Refining a nanobody against the UPF0235 protein DVB33_08995

The starting design is a nanobody that sits against helices and strands of the UPF0235 protein DVB33_08995, from a Verrucomicrobiota bacterium, using all three of its CDR loops. Every structure and outcome here comes from computation, so better and worse refer to predictions and no affinity has been measured.

Target sequence: MHDRKNHPSNDSSNGVTRPSLPPPAFITTQADGVTLAIKLQPRASKNEIGESLGCQLRVKVTAAPVDSAANEALLHLLAETLDHPRSKMELIRGHTARQKIVKIYGITAAAIAQRLVGE

Starting nanobody: QVQLVESGGGLVQAEGSLRLSCLVSGDDFGLFKAGWYRQAPGKQREFVARINIIGEITYADSVRGRFTISKDNSKKTLYLQMGSLQPEDTAVYYCRLQNKKSYWGQGTQVTVSS

Co-folded model of the target and the binder:
């Protein structure tokens, strides 16, 4: 929680408000939240969010692909990245597969896109 | 706690090239949006280039085609390869990491002589 004095406090660009772009293809809006289409890359050197790959978001985890630890690492990583409670996230498809669907309650597609893609 | 250290700035002749690096300490480098900004004397800090969390890259129009941003997550380093440099590119260049908060480096001076 230590900030350096040498950066300016107003860092927004001076621009005109623009129409919002559509959410990335890996996000699908639901009535009570969103789903994310995930392509898991197991046995990586560290847990990290990867790139958009077609209609899926690549996510790297260190755990083995069939291990419940990989699923928990995925959900934990998403919670940290999105600053959203882990308790609002569940894996709804792909418990033992690399292609997974994660449901996230109480958040909009726009909010997720802002965190991952936006300014 | 995140610390950013820029390097690679200096004096270069017009049409020359420089490569800036931003070494990041701390955890979870890959969970940040990462980018470069610059501030010329008497001007506001302006956006140069950014890589978002999913790896999509955006450039300011003034640098598109001349600058290339990249990162190496294993080395926790953000790069800016600057080519075809012009005097108007003279500025202090800052790296920025952003998740919930913004973290800034102290800057590295780039001076392009005509």
């Amino acid at each position: 929680m230590h900030d350096r004095k040498n950066h300016p406090s107003n860092d927004s660009s001076n621009g005109v408000t623009r129409p919002s772009l559509p959410p990335p293809a890996f996000i699908t809006t639901q009535a009570d939240g969103v789903t994310l289409a995930i392509k898991l890359q197991p046995r990586a050197s560290k847990n990290e969010i990867g790139e958009s790959l077609g209609c899926q978001l690549r996510v790297k985890v260190t755990a083995a692909p069939v291990d419940s630890a990989a699923n928990e690492a995925l959900l934990h990583l998403l919670a940290e990245t999105l600053d959203h409670p882990r308790s609002k996230m569940e894996l709804i498809r792909g418990h033992t597969a690399r292609q997974k669907i994660v449901k996230i309650y109480g958040i909009t597609a726009a909010a997720i896109a802002q965190r991952l893609v936006g300014e | 706690q995140v610390q950013l250290v820029e390097s690679g700035g200096g004096l270069v002749q017009a049409e020359g090239s420089l490569r800036l690096s931003c070494l990041v300490s701390g955890d979870d480098f890959g969970l940040f949006k990462a980018g470069w900004y610059r501030q010329a004397p008497g001007k506001q800090r302006e956006f140069v280039a950014r890589i978002n969390i999913i790896g999509e890259i955006t450039y300011a129009d003034s640098v598109r085609g001349r600058f290339t941003i990249s990162k190496d997550n294993s080395k926790k380093t953000l790069y800016l390869q600057m080519g075809s440099l012009q005097p108007e590119d003279t500025a202090v260049y800052y790296c920025r990491l952003q998740n919930k908060k913004s973290y800034w480096g102290q800057g590295t001076q780039v001076t392009v002589s005509s």

Residues are numbered sequentially along each chain, without an antibody numbering scheme. The nanobody's Ile53, in CDR2, rests against the target's Ile49, Thr81 and Leu116 and forms a backbone hydrogen bond with Leu116. In CDR1, Leu31 lies on the target's Leu77 and Thr81, while Lys100 in CDR3 makes a salt bridge to the target's Asp83.

Each step changes the parent, meaning the best design so far. Changed residues always belong to the nanobody, and their contact partners to the target.

Q: What happens with Asp28 to Tyr, Leu31 to Ile, Ile53 to Val and Arg96 to Lys?

A: Predicted affinity is about the same, so the parent stays. The pose shifts, and Tyr28 removes a negative charge near Glu80 but only grazes that residue. Ile31 loses Leu77, Val53 loses Thr81, and position 96 has no steady contact either way. Reduced repulsion may offset the lost packing.

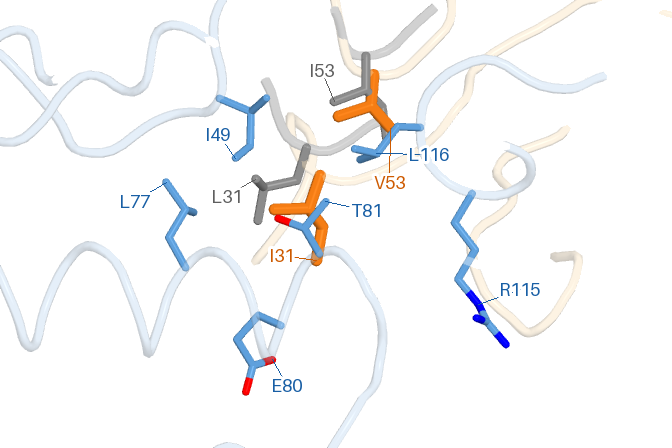
Ile53 to Val and Leu31 to Ile near the target's Ile49, Thr81 and Leu116, with old side chains gray, new ones orange and target residues blue. Only one of the repeated predictions is pictured each time, with dashes for its possible hydrogen bonds; the text goes by what most predictions agree on, which may be fewer bonds.

Q: How about Phe29 to Leu, Gly30 to Pro, Ile53 to Gly and Glu56 to Arg?

A: This set is expected to reduce affinity greatly and is dropped. No reliable pose emerges. Glycine removes the side chain that rested on Ile49, Thr81 and Leu116, a plausible cause, although proline could also distort CDR1.

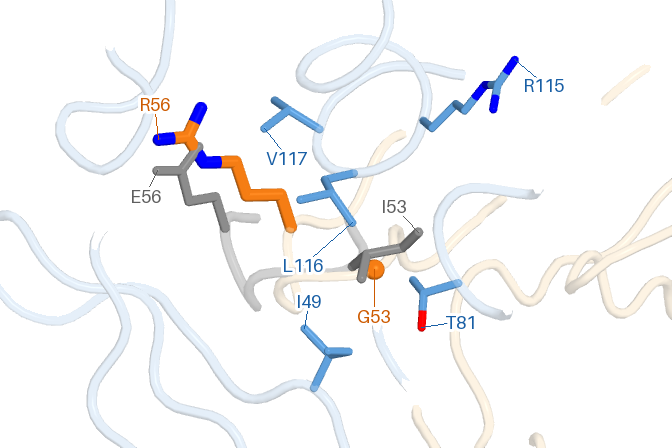
Ile53 to Gly and Glu56 to Arg, with the target's Ile49, Leu116 and Val117.

Q: What follows from Leu31 to Ile, Asn52 to Ser, Ile53 to Leu and Lys100 to Trp?

A: They are expected to reduce affinity, and the parent stands. The complex is too uncertain to read new contacts from. Trp100 cannot keep the salt bridge to Asp83, and Ser52 offers Val117 less surface, but the blame cannot be assigned.

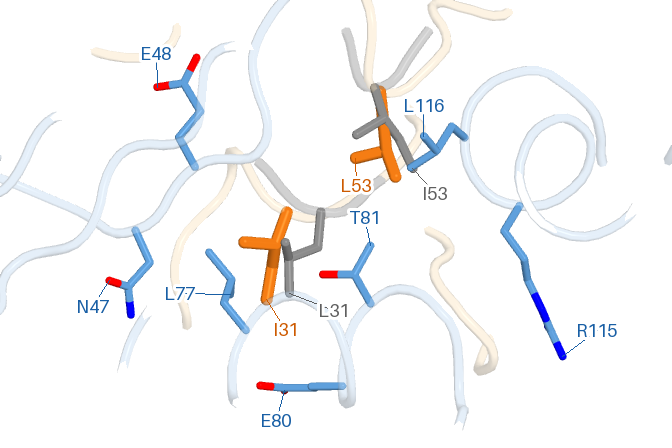
Ile53 to Leu and Leu31 to Ile, with the target's Leu77, Thr81 and Leu116.

Q: And Lys33 to Tyr, Ile54 to Tyr, Gln98 to Asn and Lys100 to Arg?

A: A large reduction in affinity is expected, so none is kept. The nanobody finds no convincing placement. Lys33 lay against Arg115 and Ile54 against Val117, and rigid rings may crowd that stretch.

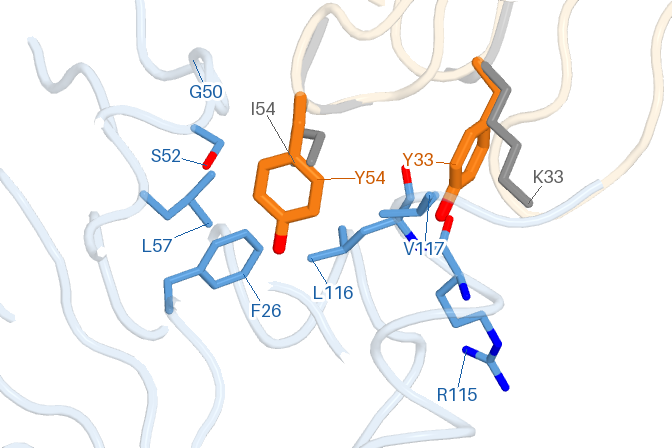
Ile54 to Tyr and Lys33 to Tyr, laid onto the parent's pose near the target's Phe26, Arg115 and Val117.

Q: What do Asp28 to Asn, Leu31 to Ile, Glu56 to Gln and Ile57 to Thr do?

A: Together they are expected to enhance affinity, and this becomes the parent. In a shifted pose, neutral Asn28 brushes Glu80 without a charge conflict, and Ile31 keeps Thr81. Gln56 lightly touches Ser52 and Val117, while Thr57 has no steady partner. Shedding negative charge may help, though the first step also removed Asp28 without a net gain.

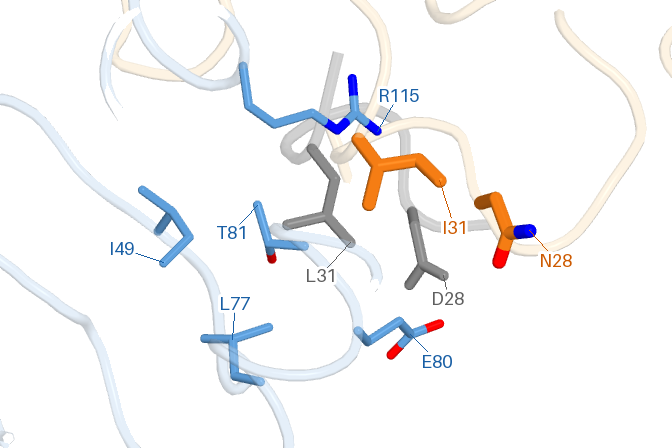
Leu31 to Ile and Asp28 to Asn, with the target's Leu77, Glu80 and Thr81.

Q: What does Lys33 to Ile do by itself?

A: It is expected to enhance affinity and is carried forward. Lysine hydrogen-bonded to the backbone of Gln114 and Gly118, whereas isoleucine only skims Gln114 through Gly118 as the pose moves. The contacts alone do not explain the gain, but a nonpolar side chain may suit the neighborhood of Leu116 and Val117 better than a charge does.

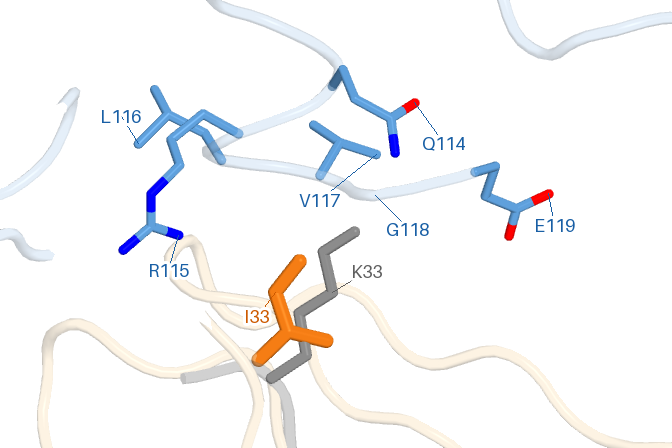
Lys33 to Ile beside the target's Gln114 through Glu119.

Q: How does Gln56 to Val fare?

A: It is expected to reduce affinity sharply, so Gln56 stays. A faint contact with Val117 disappears and the pose shifts. So small a loss hardly accounts for the outcome.

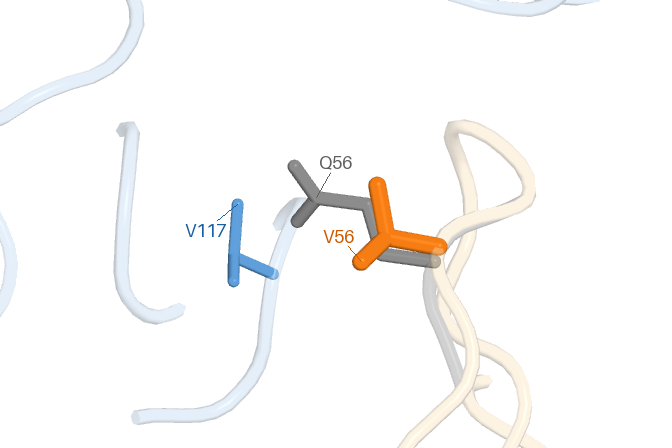
Gln56 to Val, with the target's Val117.

Q: What about Ile31 to Pro, Arg50 to Met, Asn52 to Ser and Ile54 to Lys?

A: The expected reduction in affinity is large, and the parent is retained. No dependable pose results. Met50 cannot keep the salt bridge to Glu119, and Pro31 and Ser52 may disturb hydrogen bonds to Arg115 and Val117. Lys54 also brings a charge where isoleucine met nonpolar Phe26, Leu116 and Val117.

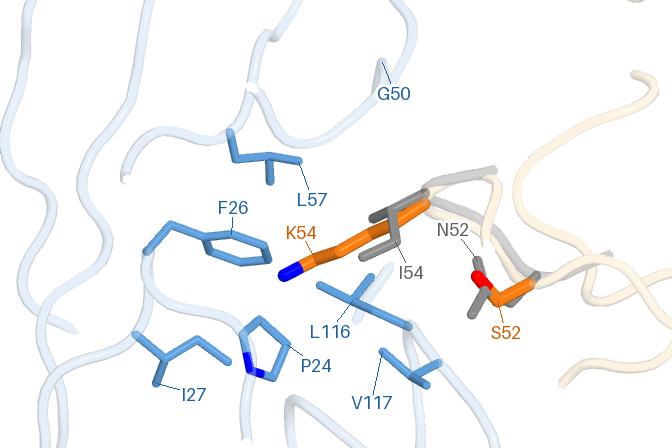
Ile54 to Lys and Asn52 to Ser, laid onto the parent's pose near the target's Phe26, Leu116 and Val117.

Q: What comes of Ile53 to Val, Ile54 to Leu, Gly55 to Arg and Lys100 to Pro?

A: The combination is expected to enhance affinity, and all four join the parent. With the pose shifted, Val53 keeps Ile49 and Leu116, backbone bond included, and Leu54 keeps Phe26 and Leu116. Arg55 reaches where glycine made no contact, bonding to the backbone of Ile49 and lying against Glu51, albeit near the like-charged Lys60. Pro100 trades the Asp83 salt bridge for contact with Arg115, and the nanobody's Asn99 gains hydrogen bonds to Thr81 and Arg115. This step cannot separate their contributions.

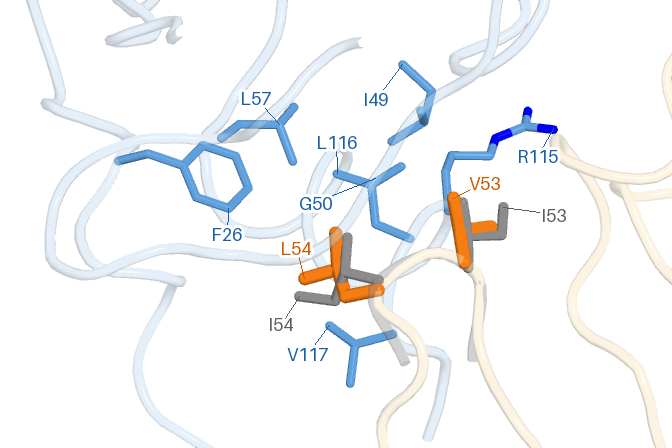
Ile54 to Leu and Ile53 to Val, with the target's Phe26, Ile49 and Leu116.

Q: What is the effect of Ile31 to Tyr, Leu54 to Tyr, Arg55 to Lys and Gln56 to Tyr?

A: They are expected to reduce affinity greatly and are set aside. The placement becomes uncertain. Tyrosines may be too bulky against Thr81 and Phe26, and lysine keeps arginine's charge but not its broad hydrogen-bonding tip.

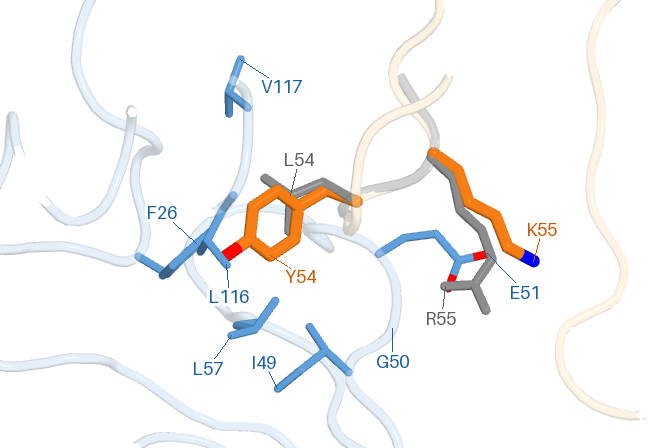
Leu54 to Tyr and Arg55 to Lys, laid onto the parent's pose near the target's Phe26, Ile49 and Glu51.

Q: How do Ile33 to Phe, Val53 to Ala, Leu54 to Phe and Pro100 to Leu compare?

A: Affinity is expected to fall steeply, and the parent remains. No pose can be trusted. In the parent, positions 33, 53 and 54 all press on Leu116, so enlarging two and shrinking the other may spoil a shared fit.

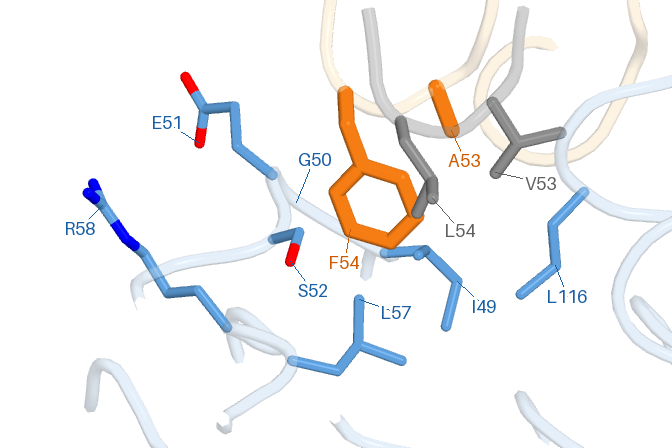
Leu54 to Phe and Val53 to Ala, laid onto the parent's pose near the target's Ile49, Leu57 and Leu116.

Q: What happens with Leu54 to Phe, Arg55 to Met, Thr57 to Lys and Pro100 to Ile?

A: These are expected to reduce affinity heavily and are discarded. The binding mode is unresolved. Methionine cannot supply arginine's charge beside Glu51 or its hydrogen bond to Ile49, and a ring at 54 may crowd Phe26.

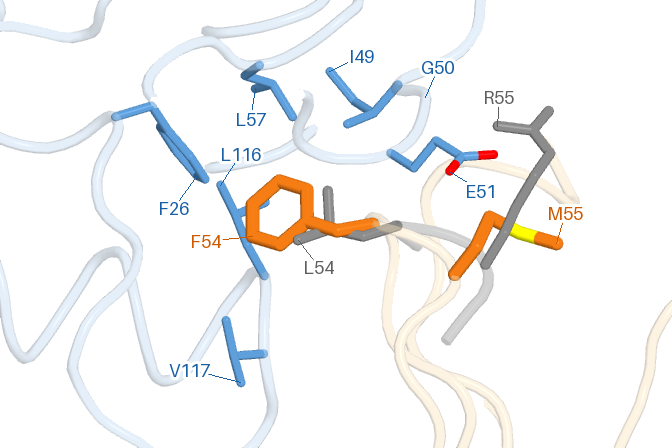
Leu54 to Phe and Arg55 to Met, with the target's Phe26, Ile49 and Glu51.

Q: What does Asn99 to Gly do?

A: This change is expected to enhance affinity and enters the parent. Asparagine's hydrogen bonds to Thr81 and Arg115 give way to a bond from the glycine backbone to Arg115. The nanobody's Pro100 gains contact with Asp83, and its framework Asn73 gains a backbone bond to Lys46. Glycine's small size and flexibility may let CDR3 settle better.

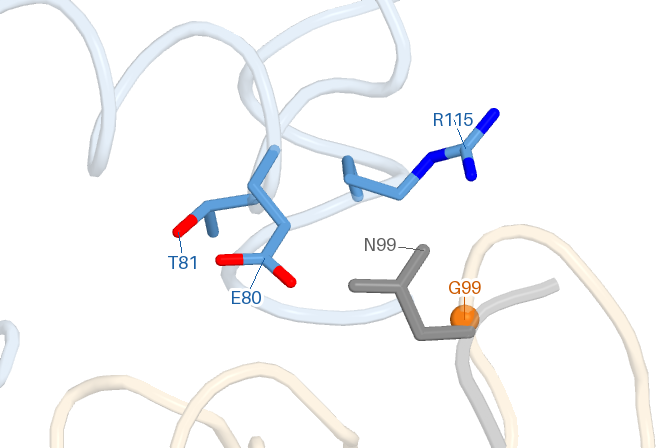
Asn99 to Gly, with the target's Glu80, Thr81 and Arg115.

Q: And Val53 to Thr, Arg55 to Asp, Gly99 to Leu and Pro100 to Ala?

A: A major reduction in affinity is expected, so none carries forward. The model settles on no clear pose. Arg55 forms a salt bridge with Glu48 in the parent, and aspartate would probably repel both Glu48 and Glu51. Thr53 also puts a polar group against Ile49 and Leu116.

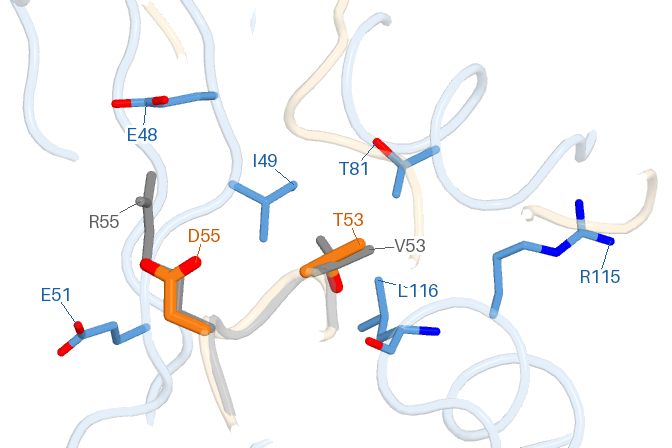
Val53 to Thr and Arg55 to Asp, laid onto the parent's pose near the target's Glu48, Ile49 and Glu51.

Q: What if the only change is Arg55 to Gly?

A: It is expected to reduce affinity greatly, and Arg55 stays. The Glu48 salt bridge and Glu51 contact vanish, as does the bond from the nanobody's Gly99 to Arg115. This reversal isolates Arg55 as an important contributor in this parent.

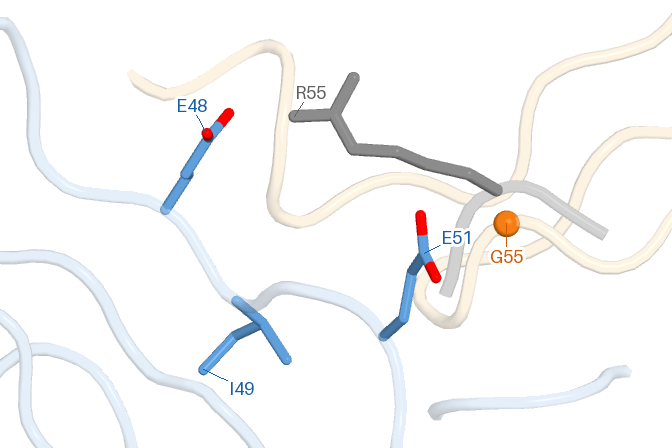
Arg55 to Gly, with the target's Glu48, Ile49 and Glu51.

Q: What follows from Asn52 to Phe, Leu54 to Arg, Arg55 to Gln and Gly99 to Val?

A: The set is expected to reduce affinity severely, leaving the parent in place. No credible pose appears. Phe52 cannot make asparagine's hydrogen bond to Val117, Arg54 brings charge to a nonpolar patch, Gln55 forfeits the salt bridge, and Val99 may constrain CDR3. Any of these could contribute.

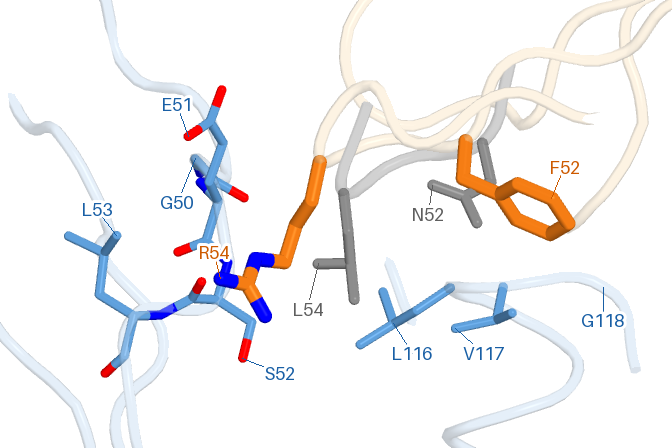
Leu54 to Arg and Asn52 to Phe, laid onto the parent's pose near the target's Glu51, Leu116 and Val117.

The best design is the one made by Asn99 to Gly. It carries Asn28, Ile31, Ile33, Val53, Leu54, Arg55, Gln56, Thr57, Gly99 and Pro100. Its interface is modelled with confidence, and its predicted affinity is far better than that of the start.

Final nanobody: QVQLVESGGGLVQAEGSLRLSCLVSGDNFGIFIAGWYRQAPGKQREFVARINVLRQTTYADSVRGRFTISKDNSKKTLYLQMGSLQPEDTAVYYCRLQGPKSYWGQGTQVTVSS

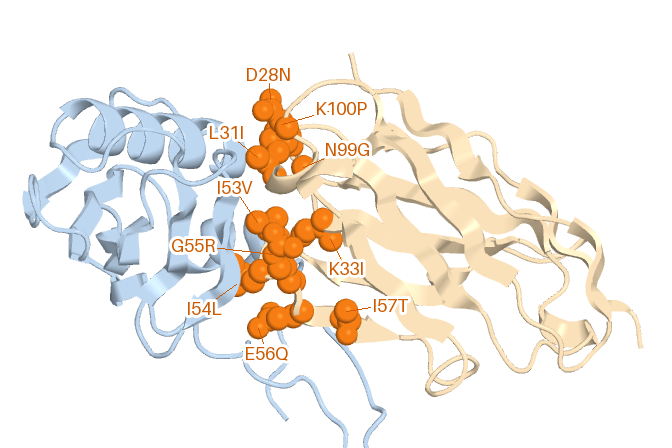
The final complex, with the target pale blue, the nanobody pale orange and side chains that differ from the start as orange spheres.

The predictions favor medium-sized aliphatic side chains at nanobody positions 33, 53 and 54, gathered around the target's Leu116 and reaching Val117, Ile49 and Phe26 respectively. Backbone bonding from position 53 to Leu116 and a hydrogen bond from Asn52 to Val117 support this core. Around it, they favor arginine at 55 for the acidic Glu48 and Glu51, neutral Asn28 and Ile31 against Glu80 and Thr81, and Gly99 and Pro100 by Arg115 and Asp83.

Single changes give the firmest evidence, supporting Ile33, Arg55 and Gly99 and arguing against valine at 56. The predictions also disfavor rings at 33, rings or positive charges at 54, and very small or polar residues at 53, though these appeared only alongside other changes.